Reshaping a minibinder against tRNA pseudouridine synthase B

The target, tRNA pseudouridine synthase B or a portion of it: MQVNNHLNINGILLLDKPNGISSNYALQKIKHIFNSNKVGYTGTLDPLATGMLPICFGEATKFSQYLINANKRYLVIARLGKRTDTADAYGNVLKENLINFTKQNLYTVLESFKGVISQVPPMFSAIKYKGCPLYKYARKGIVIKRDSRLITIYELKIIKYIDDELELEISCSKGTYIRTLIEDIGEKLGCSAHVAALRRLQVAHCSINKMITLDQINNLYSVFIKTGFSLKELVNQLILPIDSQLSHLPMINLLPDLANKFKQGQSIIFIDKTIQEGFVRVIESKLCKFIGVAKIINNYMYPHRLLNNYLDDKQI

The starting binder, 65 residues long: SYEDELARLFYRLADGDEGAVAELERLTANDPIGARFLVQLRKAPEEDRRLAVRMFMRQRAPRAQ

Computed backbone of the complex, before any changes:
Amino acid sequence: MQVNNHLNINGILLLDKPNGISSNYALQKIKHIFNSNKVGYTGTLDPLATGMLPICFGEATKFSQYLINANKRYLVIARLGKRTDTADAYGNVLKENLINFTKQNLYTVLESFKGVISQVPPMFSAIKYKGCPLYKYARKGIVIKRDSRLITIYELKIIKYIDDELELEISCSKGTYIRTLIEDIGEKLGCSAHVAALRRLQVAHCSINKMITLDQINNLYSVFIKTGFSLKELVNQLILPIDSQLSHLPMINLLPDLANKFKQGQSIIFIDKTIQEGFVRVIESKLCKFIGVAKIINNYMYPHRLLNNYLDDKQI
Amino acid sequence: SYEDELARLFYRLADGDEGAVAELERLTANDPIGARFLVQLRKAPEEDRRLAVRMFMRQRAPRAQ
């Protein structure tokens, strides 16, 4: 079978990543299924983790940093009483301790992790040292000193606690490592802990109802193709608009003349007290077409990231 | 309309009502794409059928402006 010309897809797929595969492996599967050259995922999920992995296609990759830097929501099951080398259930047990804290002590400890806290990133991470991801050093048994980083825990809620399993729902800022959070909670409780199961429920404000699993994609691919539809028609059903990753940003409509100046990279005088300073989505009002992201500062709109002017909605 | 009846029957089938098959076979007698979809839908896992029907019916919407 001859490899077809690659589809020119622009948009986002909200993949529900299955347990047991890397984010990159999941990406390669999606790239193959949709026959696309330009794809990227937005914020790595560990192999053990499941849940929302937004995949950007084509021009959507220009905005992937907005999802990478967005707040996230997780559901985690902490295994109490055991520390592992990876801080999750895929690692080797390093230490076992008795679980002997009180329920009041648990609540006090969890409360101390809410808000702005300091976290040392794990060695098993994609953070680079001398151009190489830390996890490569970690696989060789090499430990690199990492500076602590500030993160914010917005919500930390007990869902249930049975035996040695503590289930938490966590809302947090970018750069939060749930594995490290669970490990640190276990240390403060005095019993050690690691991540037994992890699911990313949501990235930014991406619609949870629009997640789709690899198995579902494969099953629907088979149904659609064998019914007689094209791959392009399948893509049209599964791929979300580029600015769906930016739904948390206010939307600004520009009339055609100002939209043309914006597309050329010009700053625009913008006076609207109902819009706070910060990043916004910019729509060309006549066509209702997303054209880029801008920053509002001191009554000016500064282009920040622009779409290609020839982008054709019919290409999907 | 034909498309409304088609959707109604396919969703009945997706929800486990095998009685819809005969009606769908008759309704799609002159609709080769619909007939092929009936065959493929019945092979699909039950949990995927409603999504498959939604995607199929959206693909058939003739007047998206």

The site is a mostly helical patch where the target's hydrophobic L220, V223, F224 and loop residue F229 lie among polar residues such as N219, T227, E233 and Q237. The binder meets it with helices 3 and 4 and the loop between them. All structures and outcomes here are predictions, with no measurements behind them. Each variant is built on, and compared with, the best design so far, called the incumbent.

Q: What does A44→W do in the binder's loop between helices 3 and 4?

A: It is predicted to impair binding severely. A44 only grazes the target's V223, and with tryptophan the binder cannot be placed reliably. The large indole ring may simply lack room.

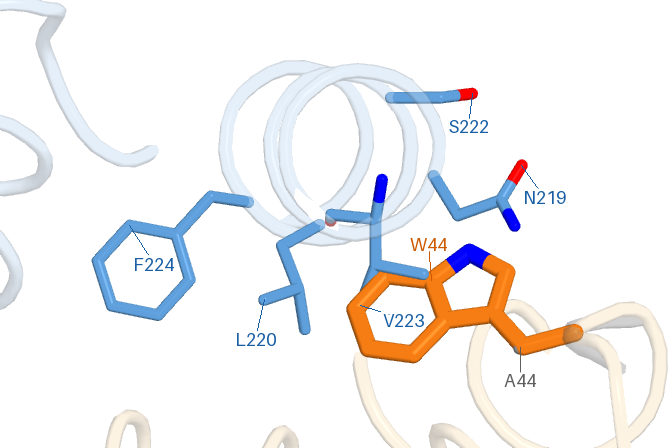
A44→W overlaid on the earlier pose, with the old side chain gray, the new one orange and target residues, including N219 and V223, blue. Only one of the repeated predictions is pictured each time, with dashes for its possible hydrogen bonds; the text follows the consensus of the predictions, so the two can differ.

Q: How does A52→L, in the binder's helix 4, fare?

A: Computed binding goes down sharply. A52 makes marginal contact with the target's L220, and the variant has no dependable pose. A small side chain here probably lets the helix sit close to the target.

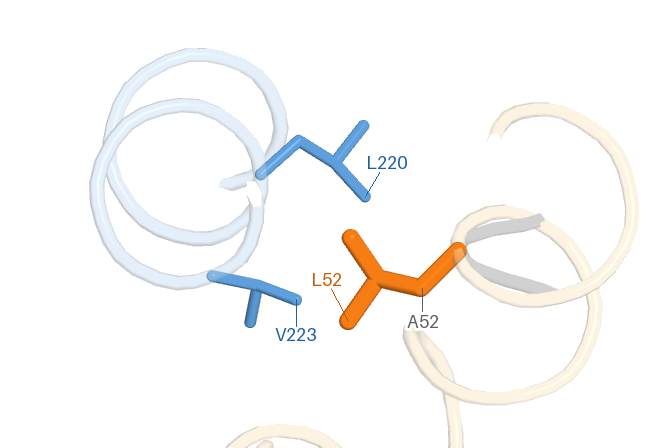
A52→L laid onto the earlier pose, beside target L220 and V223.

Q: What follows from M55→Y, a turn farther along that helix?

A: The variant scores far below the incumbent. M55 rests against the target's L220, F224, Q237 and L238, with a backbone hydrogen bond to Q237. Tyrosine yields no trustworthy complex, perhaps because its rigid ring cannot follow a surface that suits an aliphatic chain.

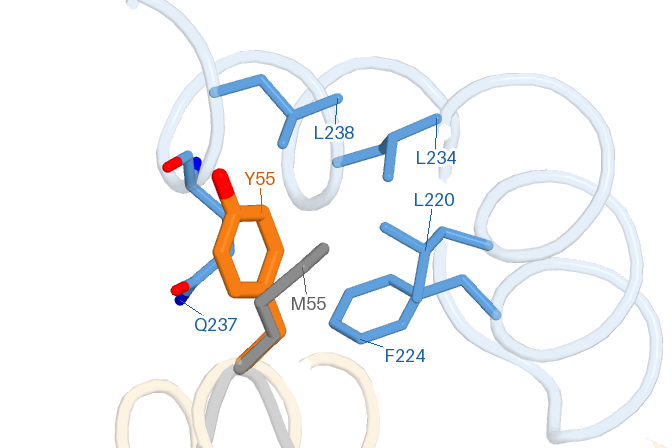
M55→Y superimposed on the earlier pose, among target L220, F224, Q237 and L238.

Q: What is the effect of Q59→K, also in helix 4?

A: It is predicted to improve binding, and K59 is carried forward. Q59 touches the target's F224, F229 and E233 and hydrogen-bonds to E233 and Q237. Lysine keeps the packing with F229 and E233 and forms a salt bridge to E233. Its hydrocarbon stem and charged tip plausibly outweigh the lost contacts.

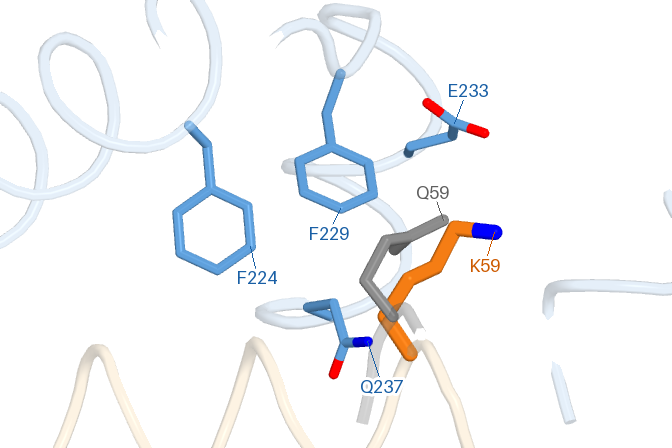
Q59→K with target F224, F229, E233 and Q237.

Q: How does the binder respond to D48→N, early in helix 4?

A: The variant is expected to be a much weaker binder. D48 leans on the target's Q216 and hydrogen-bonds to N219, whereas the asparagine variant finds no convincing position. Asparagine is similar in size and can also form hydrogen bonds, so the contacts leave this result unexplained.

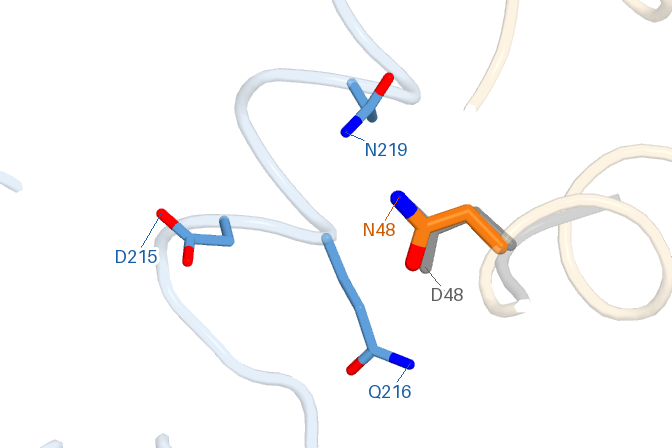
D48→N near target D215, Q216 and N219.

Q: What about F56→T in the same helix?

A: This is predicted to diminish binding greatly. F56 lies against the target's F229, and with threonine the binder's placement becomes uncertain. A short, polar side chain presumably cannot replace the contact between aromatic rings.

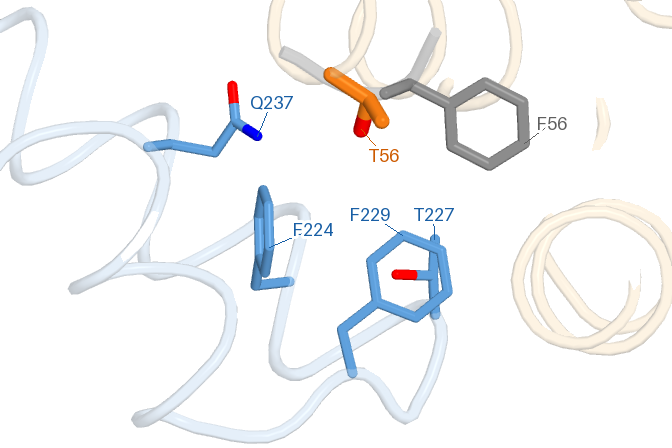
F56→T with target F224, T227 and F229.

Q: Over in the binder's helix 3, what does Q40→F do?

A: Computed binding goes down steeply. Q40 lies along the target's V223 and K226, and no reliable pose emerges with phenylalanine. Flexible, polar-tipped glutamine may suit this partly hydrophobic, partly charged surface better than a stiff ring.

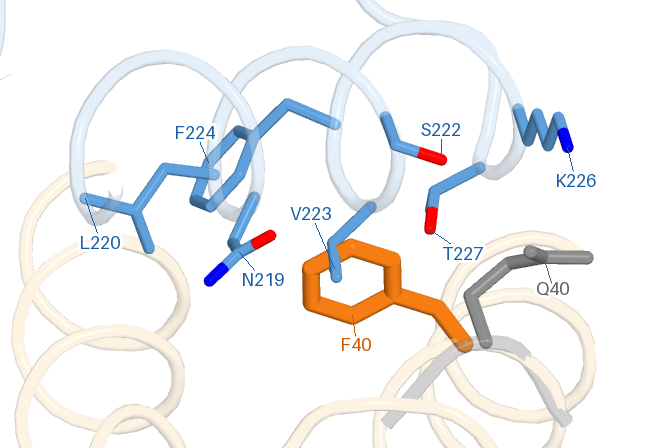
Q40→F overlaid on the earlier pose, near target V223, K226 and T227.

Q: What happens when D48→T and M55→I are made together in helix 4?

A: The pair is predicted to boost binding, and both join K59 in the incumbent. T48 keeps the hydrogen bond to the target's N219 and packs against N219 and L220 instead of Q216. I55 retains L220, F224 and Q237 but loses L238 and the backbone hydrogen bond. The binder's F37 and F56 now also reach the target's F224. The compact, branched side chains may let the helices settle closer, though this variant cannot apportion the credit.

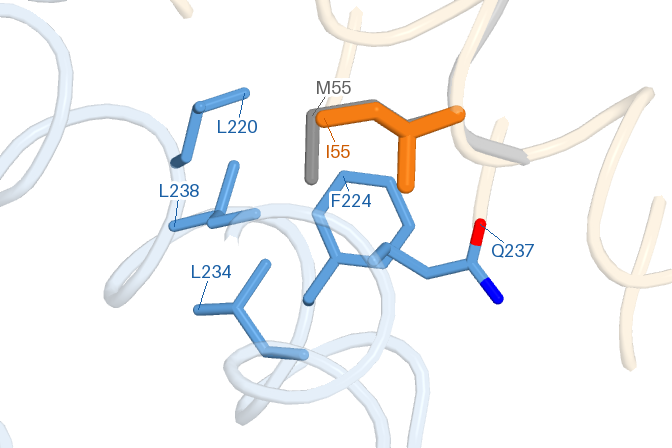
M55→I among target L220, F224, L234, Q237 and L238.

Q: How do T48→L and F56→Y, both in helix 4, compare with that design?

A: They score far below it. L48 touches the target's Q216 and N219 but gives up L220 and the hydrogen bond to N219, while Y56 keeps the contacts with F224 and F229. The missing bond could be responsible, as could a new hydroxyl in hydrophobic surroundings.

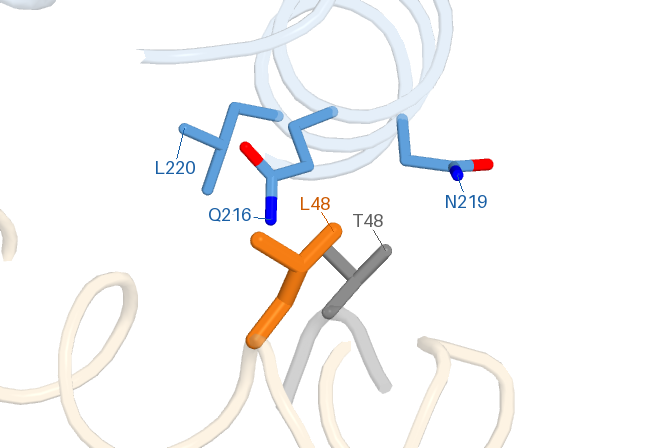
T48→L beside target Q216, N219 and L220.

Q: What comes of pairing Q40→A in helix 3 with I55→W in helix 4?

A: The variant is expected to be a weaker binder. A40 still meets the target's V223 and K226. W55 keeps F224 and Q237 but trades L220 for F229, and the binder's F37 and F56 both lose the target's F224. Tryptophan may wedge the surfaces apart, although a cost from alanine cannot be excluded.

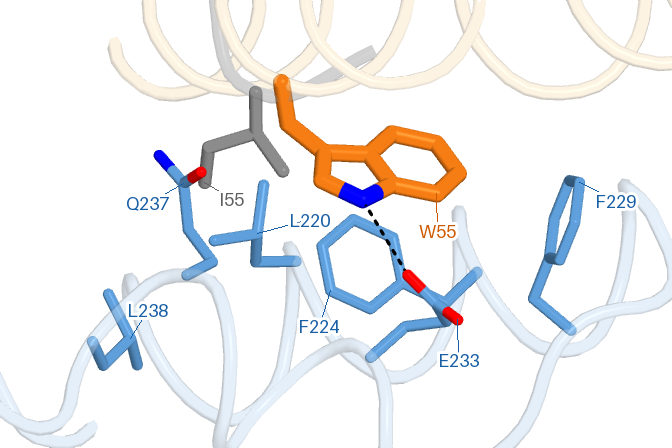
I55→W with target L220, F224, F229 and Q237.

Q: What does K59→L do in helix 4?

A: Computed binding goes up, and L59 enters the incumbent. The salt bridge to the target's E233 disappears, but leucine still touches E233 and F229 and adds F224 and Q237. The binder's I55 also gains the target's L234. Hydrophobic packing beside the aromatic rings seems worth more than the charge pair, for which water competes.

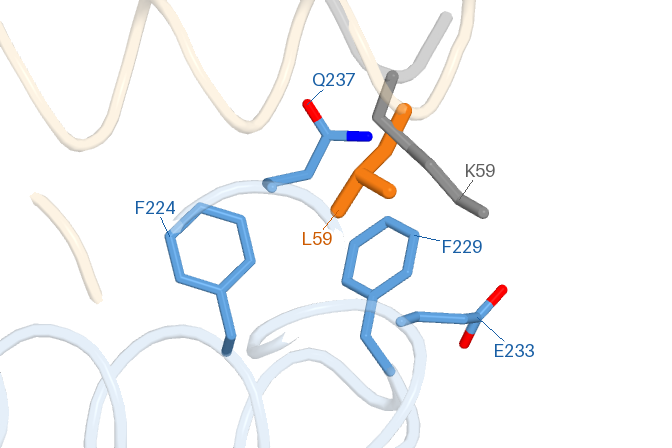
K59→L against target F224, F229, E233 and Q237.

Q: How does E25→R, in the binder's helix 2, fare?

A: Predicted binding is essentially unchanged, so E25 stays. Neither side chain makes lasting contact with the target, which is probably why reversing the charge matters so little.

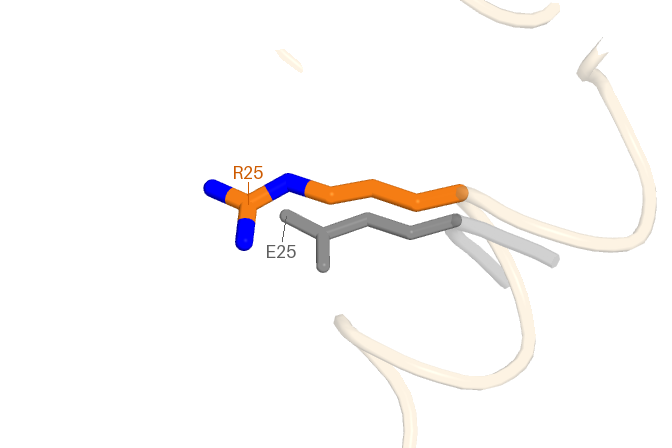
E25→R, with no target residue near enough to draw.

Q: What results from Q40→T in helix 3 together with A52→M in helix 4?

A: The combination is predicted to impair binding badly. In the incumbent, Q40 contacts the target's V223 and K226, and A52 sits against F224. The variant cannot be positioned with confidence. Crowding at 52 would agree with the A52→L result, but threonine may contribute too.

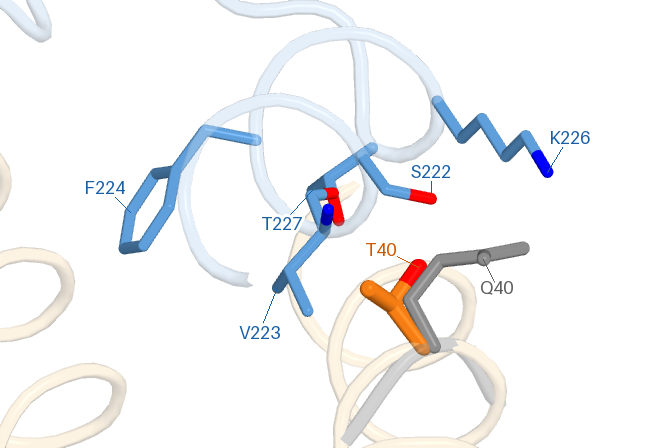
Q40→T laid onto the earlier pose, near target V223, F224 and K226.

Q: What about T48→D combined with I55→L in helix 4?

A: This variant scores below the incumbent. D48 keeps the hydrogen bond to the target's N219 but shifts its packing from N219 and L220 to Q216. L55 holds L220 and F224 while losing L234 and Q237. Either loss of packing could matter.

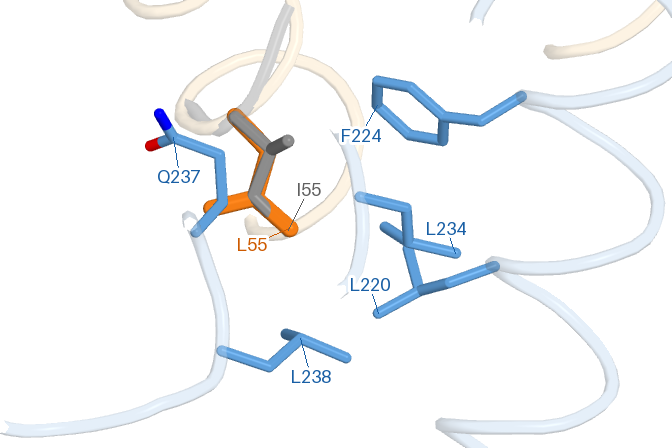
I55→L among target L220, F224, L234 and Q237.

Q: And T48→D alone?

A: Computed binding stays about level, and T48 is retained. Aspartate loses the target's L220 but touches Q216 and hydrogen-bonds to both Q216 and N219, apparently an even trade. This points to I55→L as the cause of the preceding drop, suggesting that where the side chain branches matters at 55.

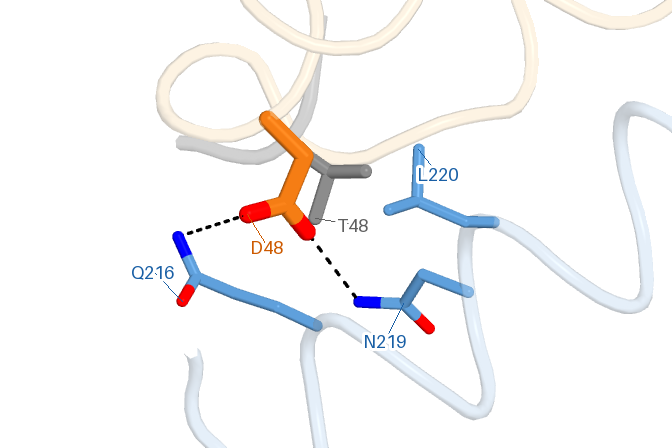
T48→D beside target Q216, N219 and L220.

The best design carries D48→T, M55→I and Q59→L and is expected to be a much stronger binder than the starting one. Its sequence: SYEDELARLFYRLADGDEGAVAELERLTANDPIGARFLVQLRKAPEETRRLAVRIFMRLRAPRAQ

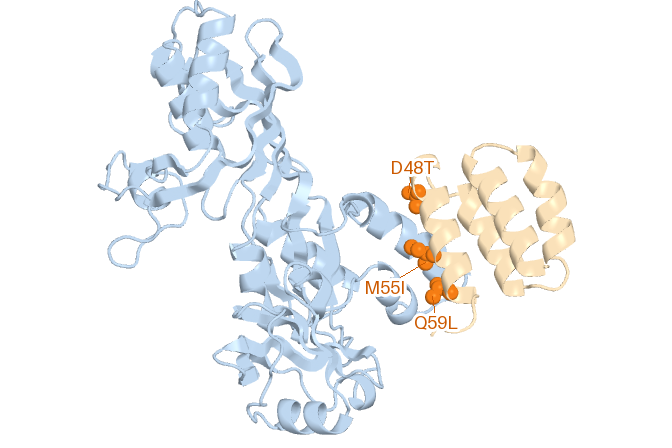
The final complex, with the target pale blue, the binder pale orange and side chains that differ from the start as orange spheres.

The predictions favor a binder that covers the target's L220, F224 and F229 with closely fitting hydrophobic side chains: isoleucine at 55, leucine at 59 and phenylalanine at 56, supported by the untested I33, F37 and L51. Around this core, they favor threonine or aspartate at binder position 48, hydrogen-bonded to the target's N219, glutamine at 40 beside the target's V223 and K226, and small alanines at 44 and 52. They disfavor added bulk at those alanines, aromatic rings at 40 or 55, leucine at 55, threonine at 56 and asparagine at 48.